# Changing an antibody Fv at its interface with a PaaD-like protein

The target is a PaaD-like protein (DUF59) from Acidobacteriaceae: MPLTEAEIRDALRDVYDPELPVNIVDLGLVYKVDLAADPDAPGLVPKQKVIIDLTLTTPGCPSHAQITEQIRNRLAGLQEVSTTEVNLVWEPKWSPARISLEAQQKLGIA

The starting Fv is: VH: QITLKESGPTLVKPTQTLTLTCTFSGFSLSTRGIGISWIRQPPGKALEWLASIYYNDVKANNPSLKSRLTVTKDTSKNQVVLTMTNMDPVDTATYYCARVELILLILATFDIWGQGTLVTVSS VL: DIQMTQSPSSLSTSVGDRVTITCRASQDIAFAVAWYQQKPGKAPKLLIYAANKLQSGVASRFSGSGSGTDFTFTISSLQPEDVATYFCQQHVNLDVTFGQGTKLEIK

Computed backbone of the complex, before any changes:
Amino acid sequence: MPLTEAEIRDALRDVYDPELPVNIVDLGLVYKVDLAADPDAPGLVPKQKVIIDLTLTTPGCPSHAQITEQIRNRLAGLQEVSTTEVNLVWEPKWSPARISLEAQQKLGIA
Amino acid sequence: QITLKESGPTLVKPTQTLTLTCTFSGFSLSTRGIGISWIRQPPGKALEWLASIYYNDVKANNPSLKSRLTVTKDTSKNQVVLTMTNMDPVDTATYYCARVELILLILATFDIWGQGTLVTVSS
Amino acid sequence: DIQMTQSPSSLSTSVGDRVTITCRASQDIAFAVAWYQQKPGKAPKLLIYAANKLQSGVASRFSGSGSGTDFTFTISSLQPEDVATYFCQQHVNLDVTFGQGTKLEIK
């Protein structure tokens, strides 16, 4: 069974911002998840390429490499994933409005 | 005791470059979530944020002025320096440095301010 | 660029009165508003952050409310020492903007 965008986002809830106790999905940092079949990938299970558009709360923050590596490591654990590409994007600008209500409550904001 | 103090010229001619130094004490600019910001206020007018520099070397500049602004820090001297090029009489203002605290590492607040220095740009 | 439109631009009221100042953001900023007091000839002082959180050492007569685009700053009972100009500030990301200010006077 091929993976869905929702399943990728669920897996990404295991990836945390290194500075905040909130996962990158609940922070609203994952702007886009694209899935494409990878027919040239070896193995018996059909494979997919995953492309993630990721933003950060602040431009130029050095933590992006750490988050990117955690994304790649987490998705590499899925048998259906052949490669993961992570693109840093800055438009639209991130804002606190993108933080999920549950995460806002956990942070003591809402 | 936390203090910040602005120093530099109080009179600048049009087209010259302004260099202001913020000297602070009682805290470290290496502390997570801490930064220094420059904010100006023309006489009788609103506050205008200019630039910030943070503990992790992240910088932010006001987009309308970004080509004119440079901010640098020297953590060993407890100093932050603002350079603003091509000064014009409309840039006459009180210039403040302030400590910025990133609440939850995302919300910039200016919790402690220097007394400010008036810079007049005039022929 | 997020614009903060503050109203009124000035107001004059009596000691003991309730004072309300509003600030409107040009886009949804959730809770990312701070409020500052500036007395004549002095640097601003932070009063409220994250829309409704009172800064340490600030009197309880000051409060903030609102979310999204519309925010309110309130002084529950005006004191003589509250004569000042008040500014709102959005603190979304690192691109900071201030409102135009509200000058508060005693009648």

Numbering runs sequentially along each chain. Binder residues are marked VH or VL, and unmarked residues belong to the target. Every structure and binding outcome here is a computer prediction, not a measurement.

The site is made mostly of loops, including Glu19–Leu20, Thr57–Cys61, Lys93–Ser95 and Gly108–Ile109, with Pro96, Ala97 and Gln104 among the helical residues. CDR-H3 lays a hydrophobic stretch, VH Leu104 to VH Leu107, against this surface. VH Tyr55 hydrogen-bonds to Glu19, and CDR-L1 and CDR-L3 gather around Pro96.

## VH R32T and VH L105Y

In the starting design, VH Arg32 forms a salt bridge with Glu19, and VH Leu105 rests against the same glutamate. The mutant should bind about as well as the start, which remains the current lead.

VH Thr32 only grazes Glu19, VH Tyr105 covers Glu19 and Leu20, and VL Asn93 lets go of Trp94. The broader packing may offset the losses.

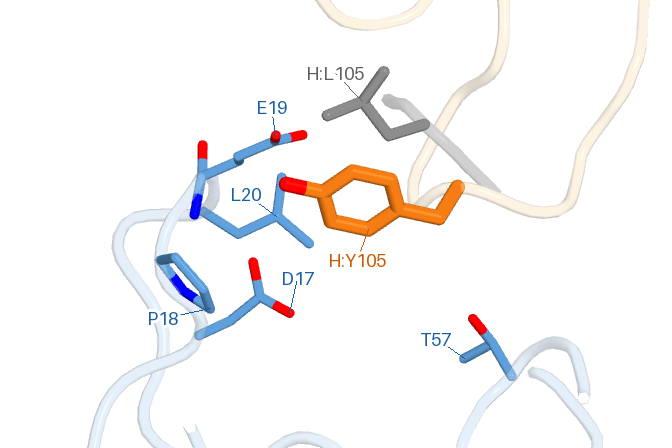
VH L105Y is shown near Glu19 and Leu20, with the old side chain gray, the new one orange and target residues blue. Dashes in these pictures mark polar contacts in a single prediction; the text goes by what most predictions agree on, which may be fewer bonds.

## VH I106T and VL F31D

VH Ile106 lies against Thr57 and Trp94, while VL Phe31 spans Pro96, Gln104 and Ile109. Predicted binding is severely impaired, and both changes are dropped.

No reliable bound structure emerges. Putting a carboxylate where a ring met proline and isoleucine is plausibly costly, although the two changes cannot be separated.

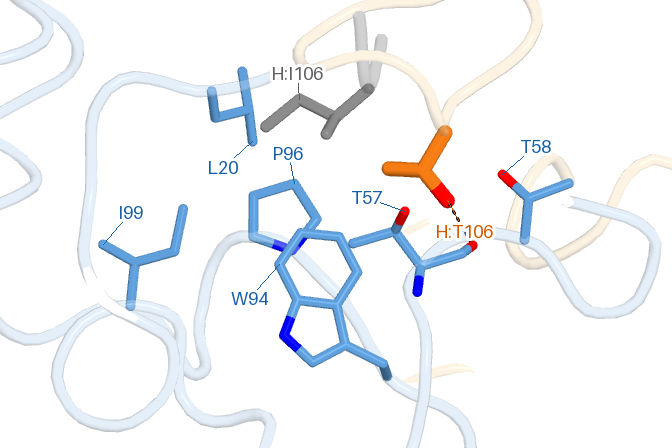
VH I106T is shown with Thr57, Trp94 and Pro96.

## VH V58I and VL F31T

VH Val58, in CDR-H2, skims Pro59 through Pro62, and VL Phe31 covers the Pro96 patch. With these changes installed, the Fv is expected to be an inferior binder, so the current lead stays.

The binding geometry is again uncertain. Both mutants lacking VL Phe31 fare worse, which suggests, without proving, that its ring matters.

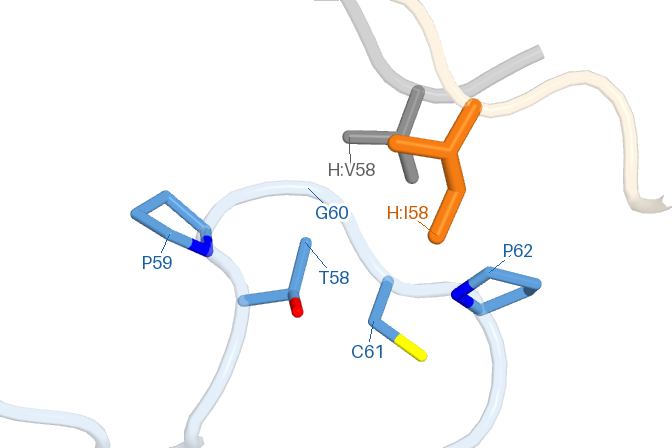
VH V58I is shown beside Thr58 through Pro62.

## VL L94Q and VL D95S

In CDR-L3, VL Leu94 contacts Thr58 and VL Asp95 pairs with Lys93. The computed verdict is essentially no change, and neither is kept.

VL Gln94 brushes Pro59, VL Ser95 has no lasting partner, and VL Ala30 gains contact with Pro96. The salt bridge appears dispensable, perhaps because water solvates the separated charges well.

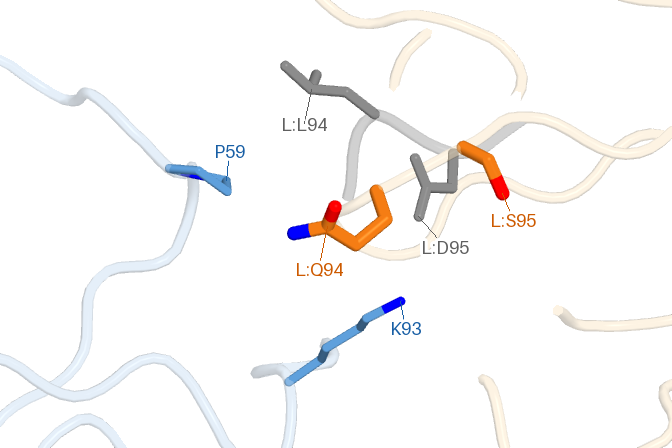
VL L94Q and VL D95S are shown with Pro59 and Lys93, the old binder overlaid on the new pose.

## VH G33N

VH Gly33, in CDR-H1, makes no persistent contact with the target. Predicted affinity is retained, and the current lead stands.

VH Asn33 finds no partner either. The bridge from VH Arg32 to Glu19 and the contacts of VL Asn93 with Trp94 disappear, suggesting that neither is essential.

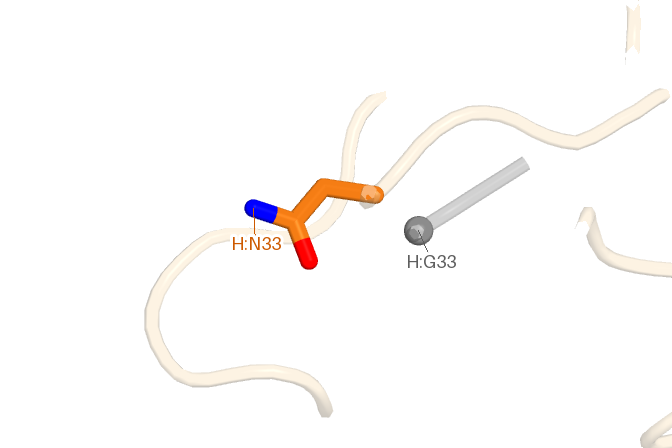
VH G33N is shown with no target residue near enough to draw.

## VH I106N

VH Ile106 presents a branched hydrocarbon to Thr57 and Trp94. The mutant is likely to bind about as well as the current lead, and is not adopted.

VH Asn106 keeps both neighbors and hydrogen-bonds to the Thr57 backbone. VL Lys53 gains packing with Ile109, while VL Asn93 and VL Leu94 lose theirs with Trp94 and Thr58. The new bond may merely repay the cost of stripping water from an amide.

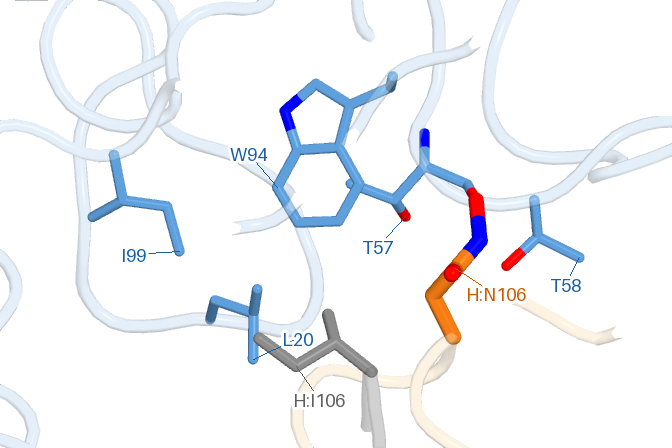
VH I106N is shown with Leu20, Thr57 and Trp94.

## VH R32K and VL V92A

VH Arg32 pairs with Glu19, and VL Val92 sits against Ser95 and Pro96. This mutant is predicted to bind more tightly, and it becomes the current lead.

VH Lys32 scarcely reaches Glu19, and VL Ala92 retains only Pro96. VH Val58 now meets Thr58, while VL Asn93 releases Trp94. Smaller side chains may let the Fv settle differently, but the contacts do not clearly explain the gain or assign it to either change.

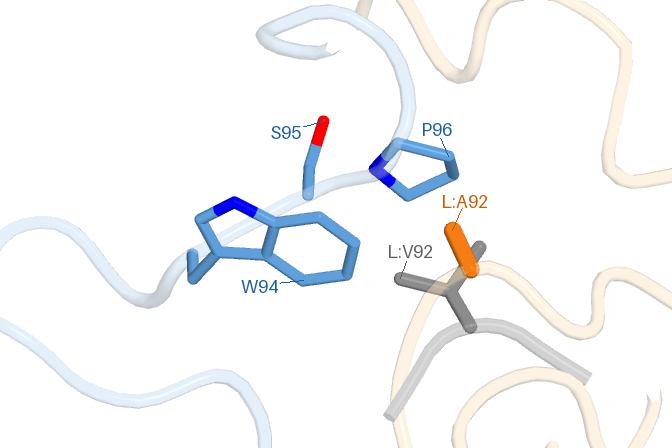
VL V92A is shown with Trp94, Ser95 and Pro96.

## VH L107Q and VL K53G

In the current lead, VH Leu107 lightly touches Pro96, and VL Lys53 of CDR-L2 grazes Gly108 and Ile109. Modelled binding is greatly impaired, and the pair is discarded.

There is no dependable complex to inspect. Since the old contacts are slight, one or both residues may act by supporting loop shape, which a polar glutamine or flexible glycine could disturb.

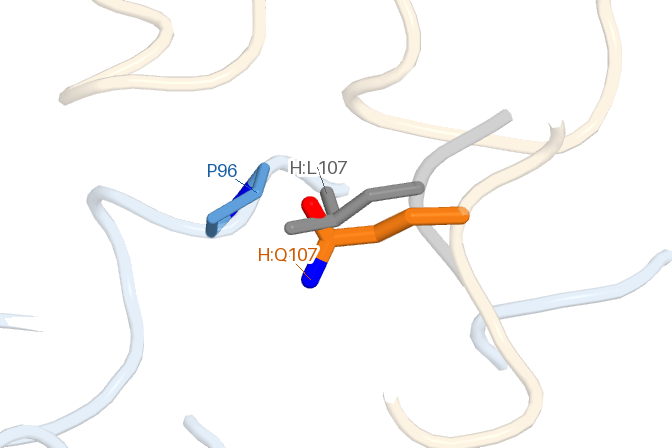
VH L107Q is shown beside Pro96.

## VH L105G

VH Leu105 leans on Glu19, and glycine removes its side chain entirely. The mutant is expected to prove an equivalent binder, leaving the current lead in place.

VH Gly105 just brushes Leu20. VH Lys32 now packs against Glu19, perhaps compensating, and VH Val58 leaves Thr58. The leucine's contact seems replaceable.

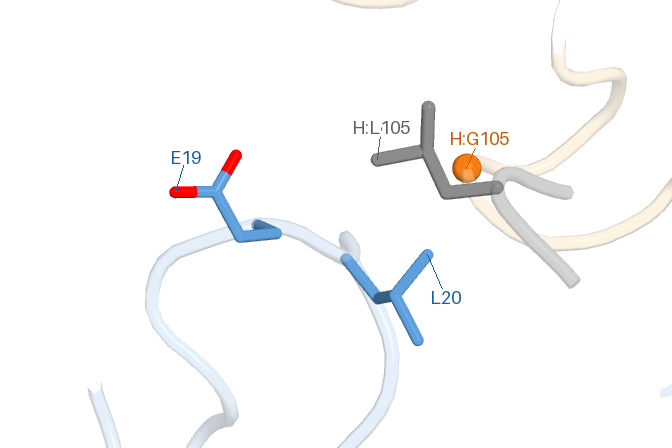
VH L105G is shown with Glu19 and Leu20.

## VL I29L

VL Ile29, in CDR-L1, makes marginal contact with Pro96. The predicted verdict is no real change, so isoleucine stays.

VL Leu29 has no stable contact with the target. Exchanging isomers at the fringe of the site probably alters little.

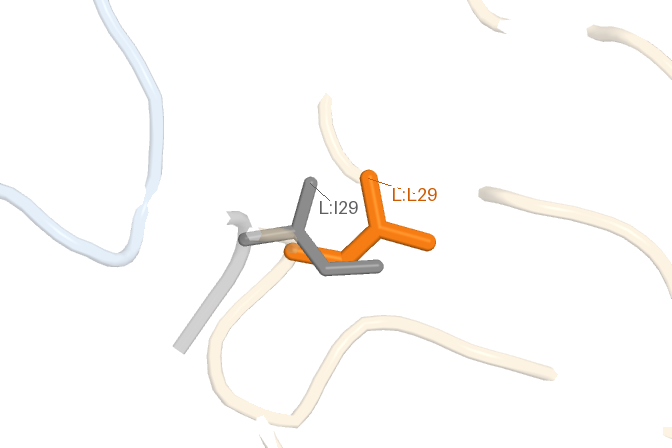
VL I29L is shown with no target residue in drawing range.

## VH L105R and VL K53Y

VH Leu105 contacts Glu19, while VL Lys53 lies just within reach of Gly108 and Ile109. Computed affinity is sharply diminished, and neither change is carried forward.

The mutant cannot be placed on the target with confidence, so contacts offer no explanation. An arginine near a glutamate evidently guarantees nothing, and either bulky newcomer might fit poorly.

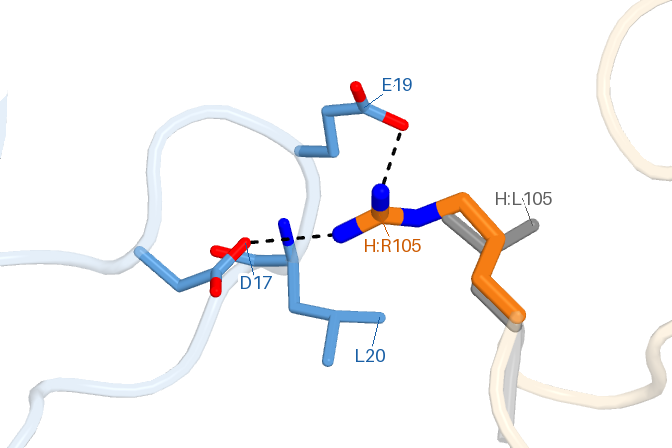
VH L105R is shown with Asp17, Glu19 and Leu20.

## VH V58W and VL N93H

VH Val58 rests on Thr58, and VL Asn93 now only skims Lys93 and Trp94. The mutant is predicted to bind more avidly and takes over as the current lead.

VH Trp58 extends across Thr58, Pro59 and Gly60. VL His93 packs against Lys93, while VL Asp28 loses its packing with Ala97. A flat indole plausibly suits a proline–glycine loop with accessible backbone, though either change could supply the gain.

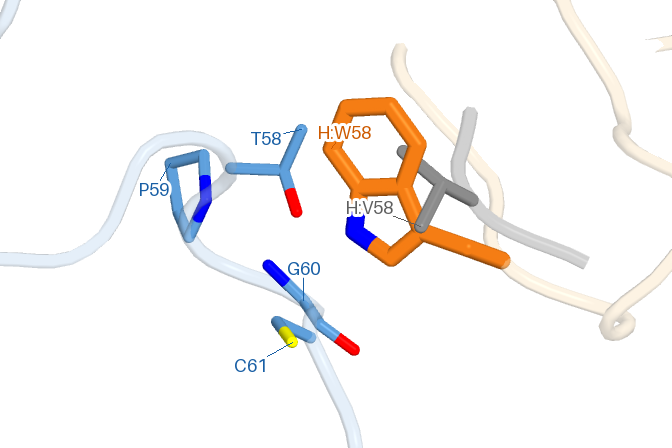
VH V58W is shown beside Thr58 through Cys61.

## VH W58R and VL A32L

VH Trp58 covers Thr58 through Gly60, and VL Ala32 makes faint contact with Pro96. The mutant is expected to bind far less tightly than the current lead, and is set aside.

VH Arg58 hydrogen-bonds to Thr58 and contacts Cys61, but leaves Pro59 and Gly60. VL Leu32 presses on Pro96 and Ala97, VL Phe31 loses Pro96, and VH Ile106 trades Thr57 for Pro96. Loss of the indole, crowding around Pro96, or both may outweigh the new contacts.

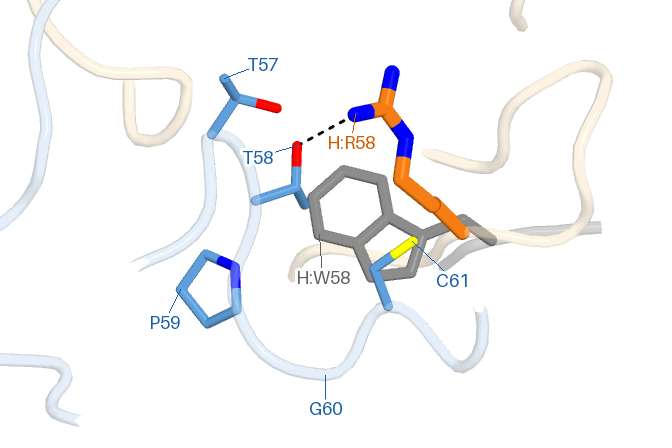
VH W58R is shown beside Thr57 through Cys61.

## VH L105V and VL D28E

VH Leu105 now lies against both Glu19 and Leu20, while VL Asp28 grazes Ser95 and Ala97. Predicted binding is impaired, and the current lead is kept.

VH Val105 merely brushes Thr58, and VL Glu28 packs against Ala97. Because glycine is tolerated at VH 105 in an earlier lead, lost packing is an incomplete explanation. Valine's branching near the backbone may strain the loop, or the VL change may be responsible.

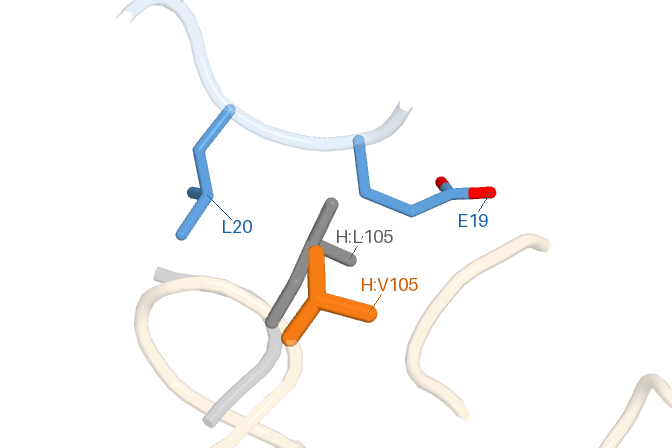
VH L105V is shown with Glu19 and Leu20.

## VH I106F

VH Ile106 still sits against Thr57 and Trp94. With phenylalanine installed, the Fv is predicted to be a far superior binder, and it becomes the current lead.

VH Phe106 keeps those contacts and adds Leu20, Pro96 and Ile99, while VH Leu104 also reaches Leu20. This change is made alone, so the gain belongs to it. The ring probably fills a hydrophobic hollow that isoleucine and asparagine occupy only partly.

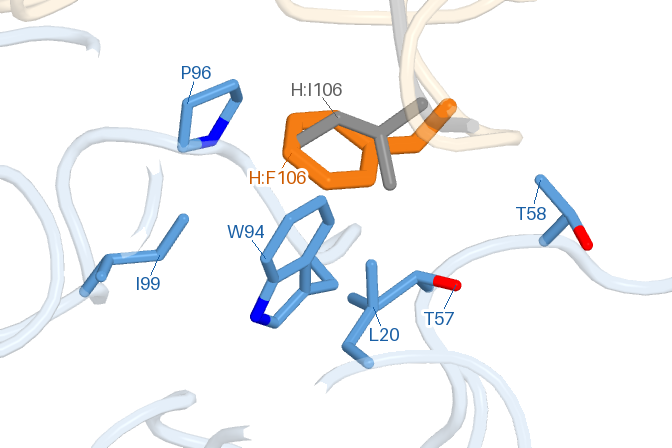
VH I106F is shown with Leu20, Thr57, Trp94, Pro96 and Ile99.

## The resulting Fv and what the target favors

The best design overall carries VH R32K, V58W and I106F with VL V92A and N93H: VH: QITLKESGPTLVKPTQTLTLTCTFSGFSLSTKGIGISWIRQPPGKALEWLASIYYNDWKANNPSLKSRLTVTKDTSKNQVVLTMTNMDPVDTATYYCARVELILLFLATFDIWGQGTLVTVSS VL: DIQMTQSPSSLSTSVGDRVTITCRASQDIAFAVAWYQQKPGKAPKLLIYAANKLQSGVASRFSGSGSGTDFTFTISSLQPEDVATYFCQQHAHLDVTFGQGTKLEIK

It is predicted to bind far better than the start, and its interface is modelled with confidence.

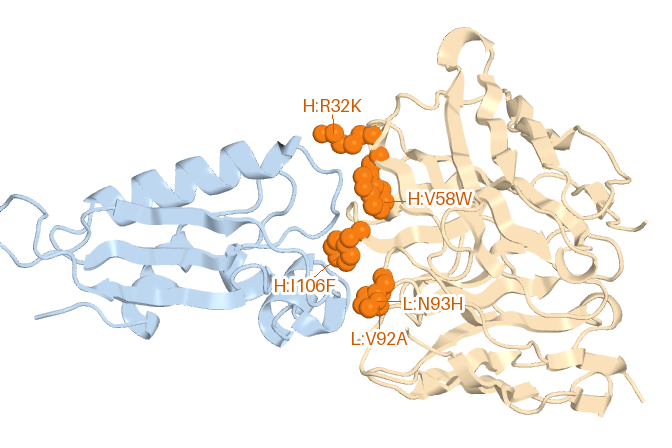
The final complex is shown with the target pale blue, the binder pale orange and side chains that differ from the start as orange spheres.

The predictions favor aromatic packing. The clearest case is phenylalanine at VH 106, among Leu20, Trp94, Pro96 and Ile99. Paired changes also support tryptophan at VH 58, over Pro59 and Gly60, and retaining VL Phe31 against Pro96, Gln104 and Ile109. VH Lys32, VL Ala92 and VL His93 accompany gains, but their individual contributions are unknown.

The final salt bridges, VH Lys32 to Glu19 and VL Asp95 to Lys93, appear less important, since earlier mutants lose bridges at these positions without predicted cost. VH 105 accepts leucine, tyrosine or glycine, although the pairs containing arginine or valine there fare worse.

With the caution that each comes from a double mutant, the predictions disfavor small polar or acidic residues at VL 31, arginine at VH 58, added bulk at VL 32, and replacing VH Leu107 or VL Lys53. They favor keeping this supporting surface intact while fitting rings to the target's nonpolar patches.